A tryptophan on a β-strand presents its broad indole ring at this site on the Prevent-host-death protein of Methyloceanibacter marginalis, among neighbouring strands, helices and loops. The binder is a nanobody. All structures here are modelled, and every verdict on binding is a prediction drawn from them, not a measurement.

Target sequence: MNAEPPFEIVGRQHGRPARLAIRCKDSHHWLCLTLREFESQMRFRQTLRDAVAYSDPPIPCPDALREPVSEEQWDAWFKKALGDFKEKEQSQ

Starting nanobody: QVQLQESGGGLVQAGGSLRLSCAVSGSIFGIEVMGWYRQAPGKQREFVASIFGGVETTYRDSVKGRFTISRDNAKNTVYLQMNSLKPEDTAVYYCNANQRSPSRPYYFYSYWGQGTQVTVSS

Backbone model:
Amino acid sequence: MNAEPPFEIVGRQHGRPARLAIRCKDSHHWLCLTLREFESQMRFRQTLRDAVAYSDPPIPCPDALREPVSEEQWDAWFKKALGDFKEKEQSQ
Amino acid sequence: QVQLQESGGGLVQAGGSLRLSCAVSGSIFGIEVMGWYRQAPGKQREFVASIFGGVETTYRDSVKGRFTISRDNAKNTVYLQMNSLKPEDTAVYYCNANQRSPSRPYYFYSYWGQGTQVTVSS
């Protein structure tokens, strides 16, 4: 199991609702979603795959997404990314 | 369109310091994330630092405590202060600006500068 997610949450912008800035690690592209949209997973998974397929310019598919990703692997990645972000916010 | 102009690169001895600047001009509305990346010969471009909304910073682990990213909102300029430089920091450093698309609110369109060479001699 690869504990290192192909994305990270790098910040929270104030707003109603507040938005997260999320970096795609391999491609260096950025995504913007609310915390609720990220936690639901389905919106984020779709947005990530759409960024690979339809961004302008297109981004290469991350190595971690070249093969089907199990639900267990998705859950581990989301837990890791959220945990790292919460630790960052607490230490600031 | 958006234009990025990097400056401040050069040759420096290990332990030295450099400050990189990146001026952003053109259609700058909606640029919410700026950053620095680097690429050494024969390697992939790698993330160095980012700043979101002028306040939220993130760093590559290997540069934490040595590099500082900052942004002058009035000038739309981002800086990278690089202290305690090491030979492994040698690379072309690229400025990056990320602009929200009005028609695609979940995405940023990325712009890249031409790069500035940083060389750290041992």
């Amino acid at each position: 199991m690869n504990a290192e997610p192909p994305f990270e949450i790098v910040g929270r912008q104030h707003g109603r609702p507040a938005r997260l800035a999320i970096r795609c690690k391999d491609s260096h592209h950025w995504l913007c979603l609310t915390l609720r949209e990220f936690e639901s997973q389905m919106r984020f998974r779709q947005t990530l795959r759409d960024a690979v397929a339809y961004s302008d310019p297109p981004i290469p598919c991350p190595d971690a997404l070249r093969e089907p990703v199990s639900e267990e692997q998705w859950d581990a990645w989301f837990k890791k990314a959220l945990g790292d972000f919460k630790e960052k916010e607490q230490s600031q | 369109q958006v234009q990025l102009q990097e400056s401040g690169g050069g040759l420096v001895q290990a332990g030295g310091s450099l400050r990189l600047s990146c001026a952003v001009s053109g259609s700058i509305f909606g640029i919410e994330v700026m950053g620095w990346y680097r690429q050494a010969p024969g390697k992939q471009r790698e993330f160095v630092a980012s700043i979101f909304g002028g306040v939220e910073t993130t760093y590559r682990d290997s540069v934490k405590g040595r590099f500082t990213i900052s942004r002058d909102n009035a000038k739309n300029t981002v800086y990278l202060q690089m202290n305690s430089l090491k030979p492994e920091d040698t690379a072309v450093y690229y400025c990056n600006a990320n602009q929200r698309s009005p028609s695609r609110p979940y995405y940023f369109y990325s712009y890249w500068g031409q790069g500035t060479q940083v060389t750290v001699s041992s």

Residues are numbered sequentially along each chain, not by an antibody scheme, and changes always belong to the binder. At the start, the target's tryptophan, W30, is surrounded by binder V33 from CDR1, S50 from CDR2, and N98 and F108 from CDR3.

What happens with S50D/R100G/Y106L, spread over CDR2 and CDR3?

Result: Predicted affinity decreases sharply, and no reliable pose emerges. Binder S50 lies against target W30, R100 against target C32, and Y106 hydrogen-bonds to target E37. Glycine removes a repulsion from target R19, but also the side chain's packing, while leucine lacks tyrosine's hydroxyl and aspartate brings charge to the indole. Any of these could contribute.

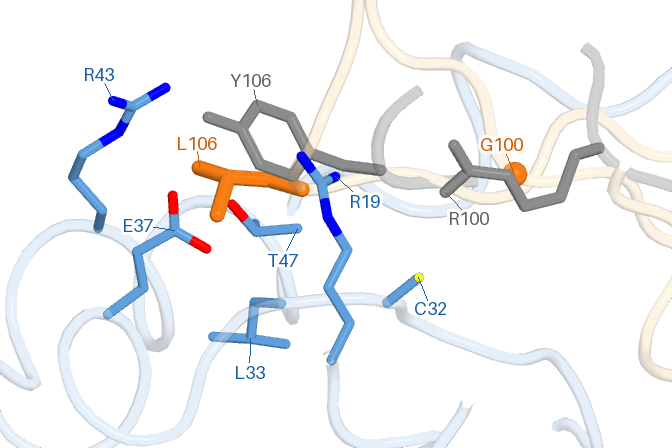
Y106L and R100G near target R19, C32, E37 and R43, with old side chains gray, new ones orange and target residues blue. In every panel, a dashed line is a polar contact in that particular model; a bond that most other predictions lack is treated as absent in the text.

How does the starting design take E32W/N98F, an aromatic ring each for CDR1 and CDR3?

Result: The pair is predicted to be very harmful. Binder E32 only grazes target Q13, and N98 rests against target W30. The variant cannot be placed with confidence, so crowding by the rings is only a guess.

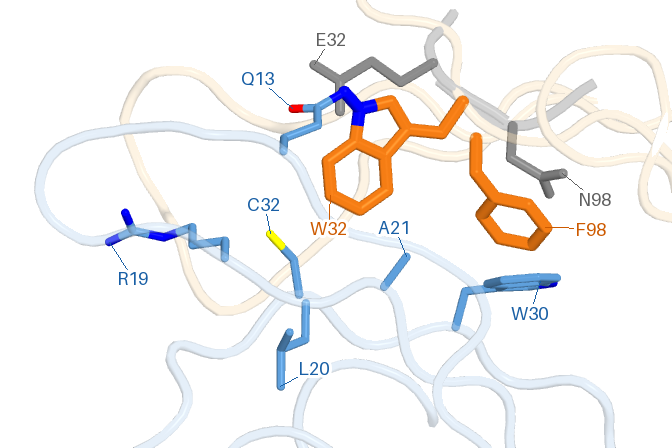
E32W and N98F near target Q13, R19, A21 and W30.

What does S50D/F52D/E56T do in CDR2?

Result: The modelled interaction gets much weaker, with no dependable pose. Binder F52 covers target G11, R12, Q13 and A21, while E56 makes only glancing contact. Aspartates in place of that ring and of the serine beside target W30 may be costly, since charged groups resist losing their water.

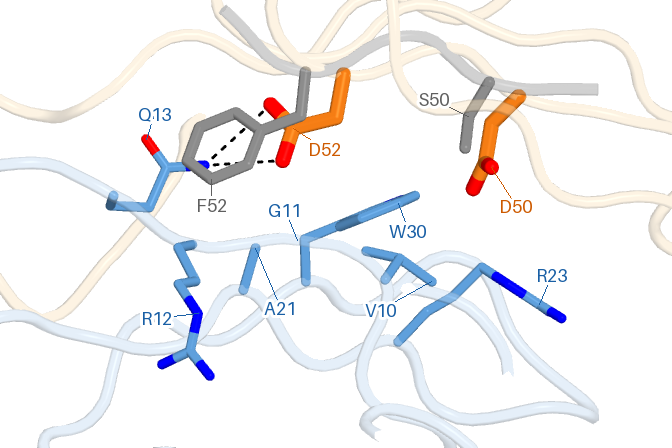
F52D and S50D near target G11, R12, Q13, A21 and W30.

And S50W/N98L, in CDR2 and CDR3?

Result: This variant scores below the starting design. Both positions still touch target W30, and binder W50 also reaches target V10 and R23. However, binder F47 loses target R23, and the backbone hydrogen bonds from binder R45 to target H28 and binder T57 to target K88 disappear. The added bulk seems to displace existing contacts.

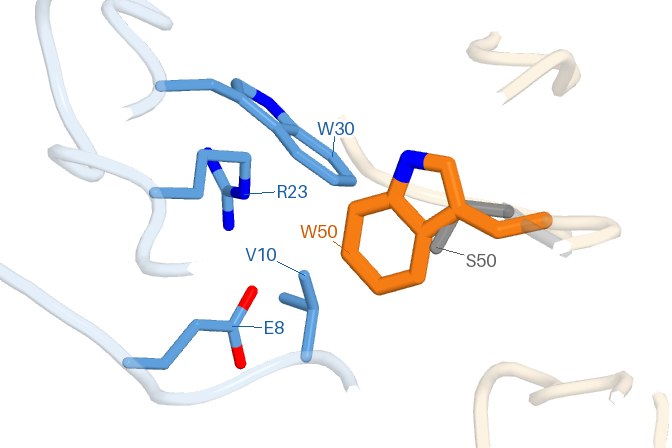
S50W near target E8, V10, R23 and W30.

Where does V33W/F52L, in CDR1 and CDR2, leave us?

Result: Predicted affinity decreases steeply, and the pose becomes uncertain. A tryptophan may not fit where the compact binder V33 meets target W30, and leucine lacks the flat face that F52 lays over target G11 to Q13.

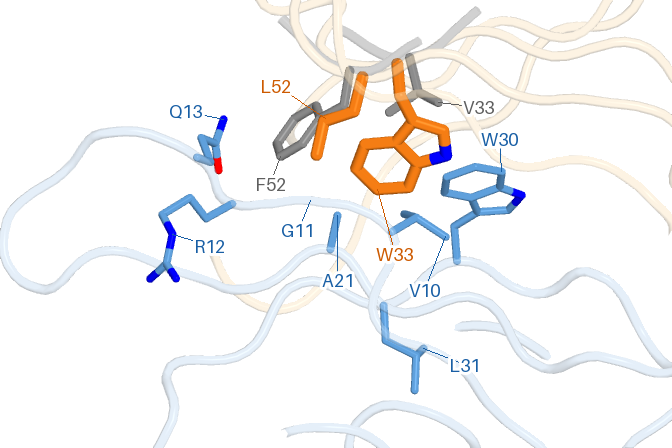
F52L and V33W near target G11, R12, Q13, A21 and W30.

What about V33L/F52P at the same positions?

Result: The variant scores far below the starting design and has no trustworthy pose. Leucine is a modest enlargement beside target W30, but proline removes both the aromatic ring and a backbone NH, and could distort CDR2. Their effects cannot be separated.

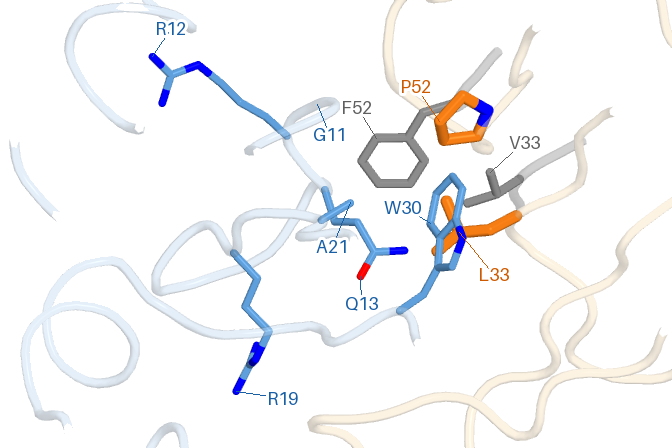
F52P and V33L near target G11, R12, Q13, A21 and W30.

What follows from F52I/F108E, which replaces a ring in both CDR2 and CDR3?

Result: Predicted affinity increases greatly, and both changes are carried forward. Binder I52 keeps target G11, Q13 and A21, exchanging R12 for V10. Binder E108 gives up target L31 but retains the backbone hydrogen bond with target W30 and adds a hydrogen bond to target Q13, which phenylalanine's side chain cannot make. Binder E32 also settles against Q13. A polar partner for this glutamine plausibly helps, though neither change is tested alone.

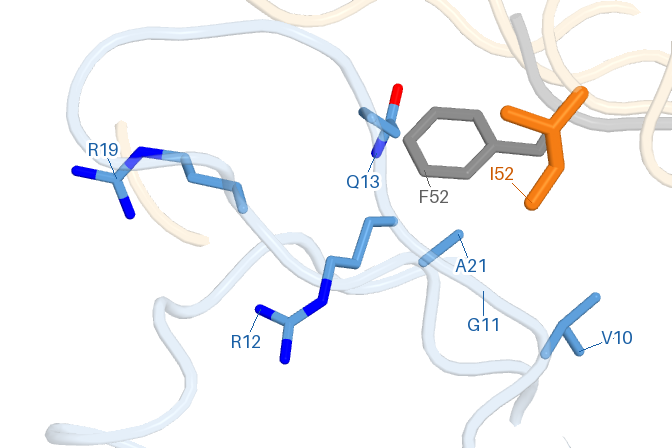
F52I near target V10, G11, R12, Q13 and A21.

How does this new design respond to R100N/Y107K in CDR3?

Result: The modelled interaction gets far weaker, and no convincing pose remains. In the best design so far, binder R100 touches target Q13 and C32 and hydrogen-bonds to the target H14 backbone, while Y107 leans on the target helix at T47, D50 and A51. Asparagine probably lacks the reach, and lysine the broad surface, to replace them.

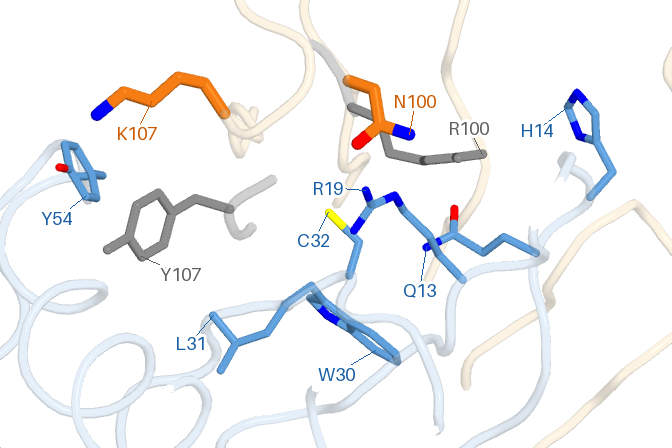
Y107K and R100N, laid onto the earlier design's pose, near target Q13, H14, R19, W30 and C32.

What if CDR1 and CDR3 each receive an aspartate, E32D/R100D?

Result: This is predicted to be strongly harmful, leaving the pose unresolved. Binder E32 and R100 both reach target Q13 and the H14 backbone, and both replacements are shorter. An acid near target R19 looks attractive on paper, but lost reach may matter more.

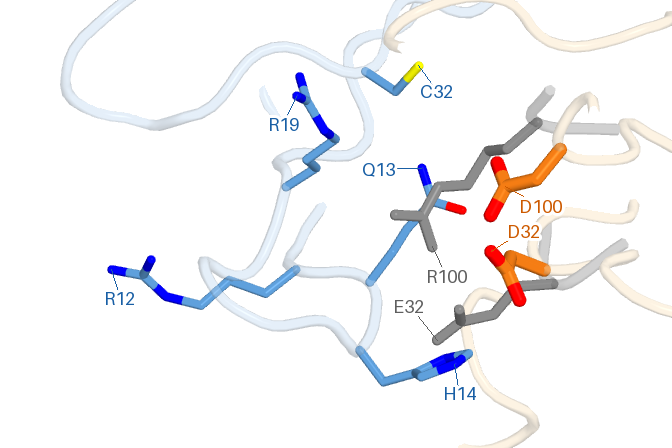
R100D and E32D, laid onto the earlier design's pose, near target Q13, H14, R19 and C32.

What comes of V55I/E56W in CDR2 together with Y109K in CDR3?

Result: The modelled interaction gets stronger, and all three changes stay. Where binder E56 only brushed the target, W56 spreads across target G11, R12, F85 and E89, bridging strand and helix. Binder I55 just reaches target Q92, and position 109 still only skims target D56, so the tryptophan is the likeliest contributor.

CDR3 also slips by one residue in this model. Binder P105 now makes the backbone hydrogen bond with target C32, and Y107 the one with target W30, while also bonding to target Q13. Binder Y106 faces the target helix, and the E108 backbone pairs with target D56.

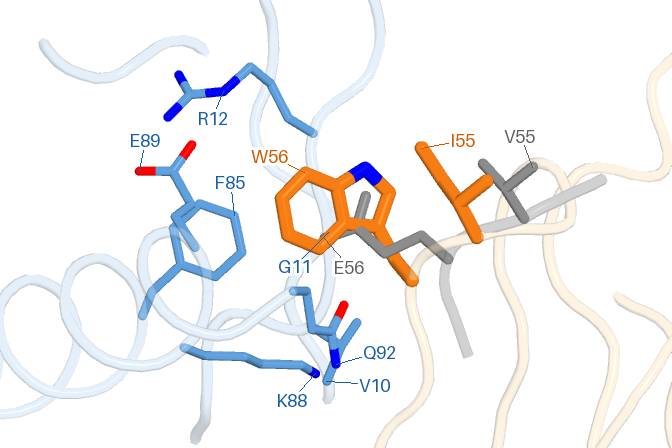
E56W and V55I near target G11, R12, F85, E89 and Q92.

With CDR3 in this arrangement, what does Y106S/E108F do?

Result: It scores far below the best design so far. Binder Y106 fills the space by target L31, T47, D50 and A51, whereas serine hardly reaches the helix. Binder F108 touches target A51 but lacks the backbone bond with target D56. The pose shifts and binder P105 loses target C32, suggesting that the loop's contacts depend on one another.

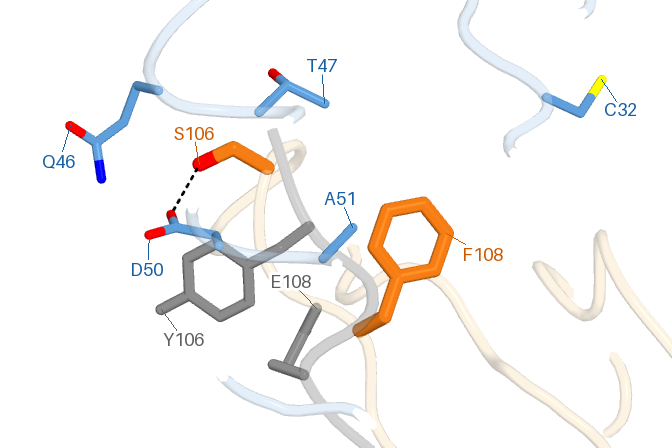
Y106S and E108F near target T47, D50 and A51, with the old binder laid onto the new pose.

How does I52L/T57D fare in CDR2?

Result: Predicted affinity decreases by a wide margin. Binder L52 moves from target V10 to Q13, A21 and W30, and D57 loses threonine's backbone hydrogen bonds to target K88 and Q92. Binder Y107 also loses its bonds to target Q13 and W30, so the disturbance appears to spread into CDR3.

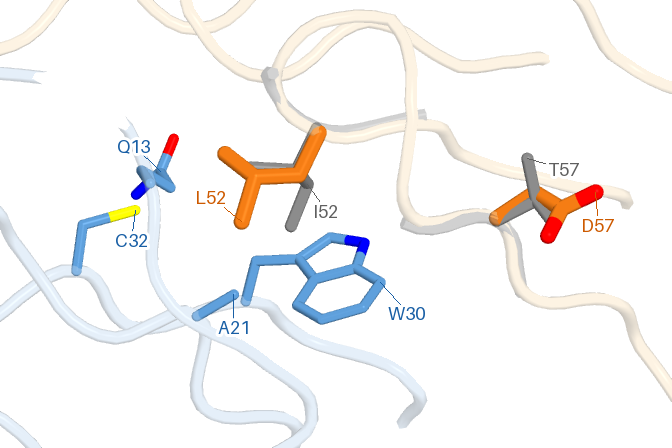
I52L and T57D near target Q13, A21 and W30, with the old binder laid onto the new pose.

What is the effect of the conservative CDR3 pair Y107F/E108D?

Result: The modelled interaction gets much weaker. Both positions keep their backbone bonds, with target W30 and D56 respectively. But binder F107, lacking the hydroxyl, loses the hydrogen bond to target Q13, along with contact with target L31 and C32. This points toward the tyrosine, although the shorter acid may share the cost.

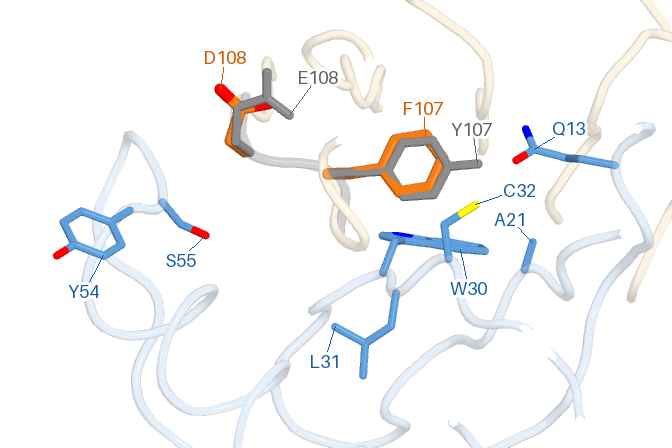
Y107F and E108D near target Q13, W30, L31 and C32.

And S50Q/I52L/K109V, across CDR2 and CDR3?

Result: The set is predicted to be highly harmful and yields no credible pose. Glutamine lengthens binder S50 beside target W30, leucine reshapes the contact with target V10, and valine replaces a lysine that scarcely meets target D56. Every replacement of S50 so far accompanies a decline, though always alongside other changes.

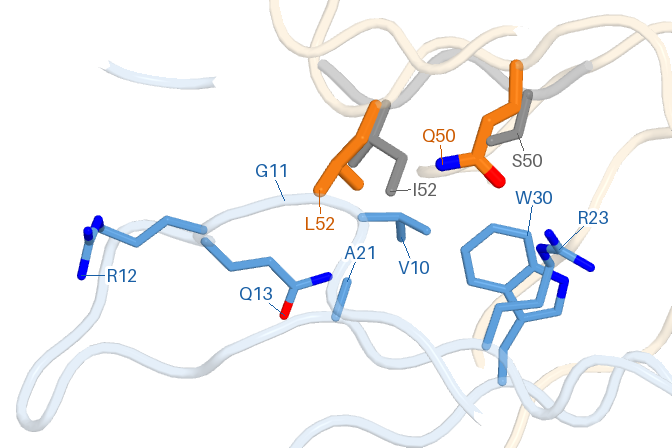
I52L and S50Q near target V10, G11, A21, R23 and W30.

What does I52F/T58V bring to CDR2?

Result: It scores above the best design so far, and both changes are kept. The restored binder F52 again covers target G11, R12, Q13 and A21. Binder V58 gives up threonine's hydrogen bond to target K88 but stays against target V10, a suitably nonpolar partner. Binder W56 trades target R12 for V10, and R100 gains a hydrogen bond to target Q13. The return of phenylalanine hints that the large gain from F52I/F108E owed more to the glutamate.

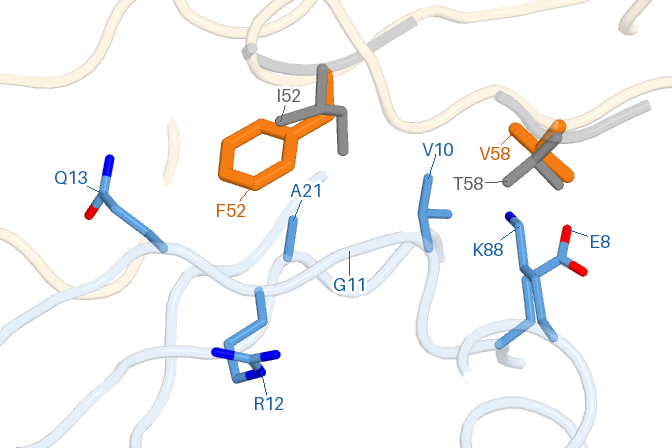
I52F and T58V near target V10, G11, R12, Q13, A21 and K88.

What happens when W56E/E108F/K109Y restores starting residues in CDR2 and CDR3?

Result: Predicted affinity decreases heavily. Binder E56 merely grazes target R12, abandoning tryptophan's contacts with target V10, G11, F85, E89 and Q92, and Y109 finds no lasting partner. The pose shifts, with binder F108 back on target W30 and Y106 bonded to target C32 and E37, as at the start. The reverted residues evidently matter as a group.

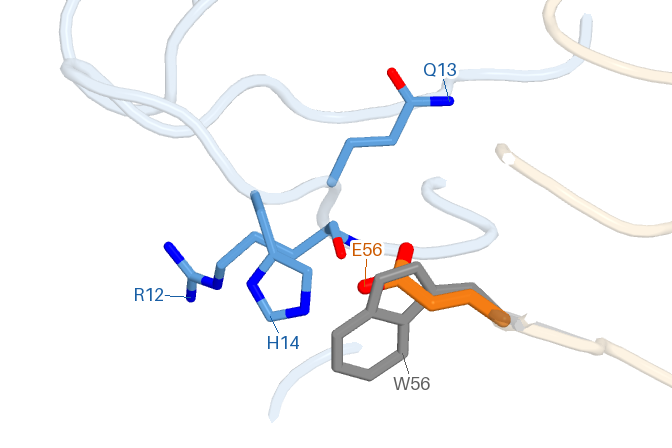
W56E near target R12, Q13 and H14, with the old binder laid onto the new pose.

How about S103D/S110Y in CDR3?

Result: The variant scores far below the best design so far. Binder S103 lightly touches target R19, yet aspartate forms no stable contact, despite the opposite charge. Binder Y110 reaches target I59 but loses serine's backbone bond with target D56. Binder R100 also lets go of target Q13 and C32, perhaps because the loop is pulled out of place.

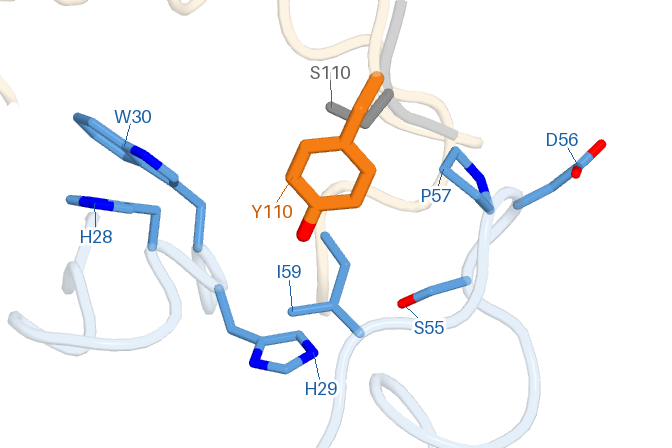
S110Y near target S55, D56, P57 and I59.

What does E32Q/P105L do in CDR1 and CDR3?

Result: The modelled interaction gets far weaker. Binder Q32 preserves the hydrogen bond to target Q13, but L105 loses proline's backbone bond with target C32 and its contact with target T47, and binder Y107 loses target L31. Proline's rigidity may hold the loop in shape, though a role for the lost charge cannot be excluded.

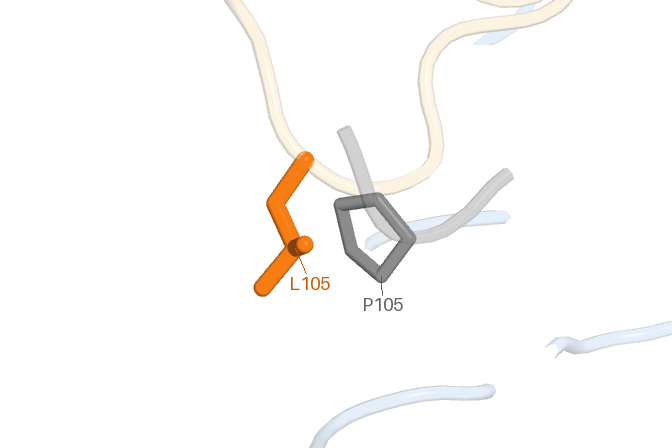
P105L, with the old binder laid onto the new pose and no target residue close enough to draw.

The best design overall comes from the I52F/T58V round and differs from the start by V55I/E56W/T58V/F108E/Y109K. It scores far above the starting nanobody, and its interface is predicted with confidence.

Final nanobody: QVQLQESGGGLVQAGGSLRLSCAVSGSIFGIEVMGWYRQAPGKQREFVASIFGGIWTVYRDSVKGRFTISRDNAKNTVYLQMNSLKPEDTAVYYCNANQRSPSRPYYEKSYWGQGTQVTVSS

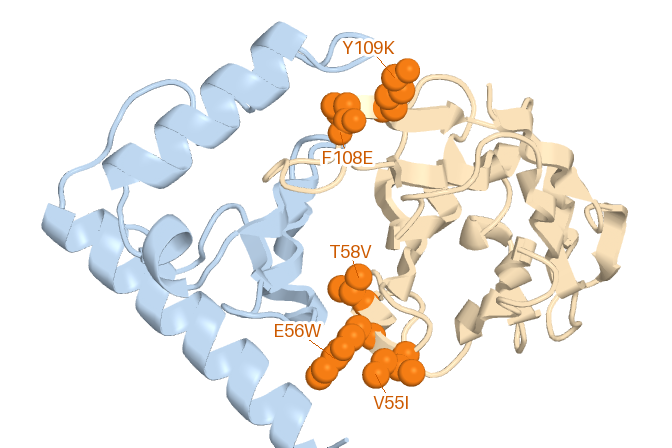
The whole final complex, with the target pale blue, the binder pale orange and side chains that differ from the start as orange spheres.

So what does this target want? The predictions favor compact binder residues, V33 and S50, beside target W30, and hydrogen-bonding partners such as binder E32 and R100 for target Q13. In CDR2 they favor F52 over target G11 to Q13, a large aromatic at 56 spanning target V10 and F85, and nonpolar V58 against target V10.

In CDR3 they favor backbone pairing, with binder P105 on target C32, Y107 on target W30, and E108 and S110 on target D56. Binder Y106 supplies a broad ring for the target helix, and tyrosine at 107 and glutamate at 108 are preferred to the alternatives tried.

The models argue against bulk or charge at binder 50, shortening R100, leucine at 52, phenylalanine at 108, and acids placed merely to face target R19. Since every round combines changes, each of these single-residue preferences remains an inference.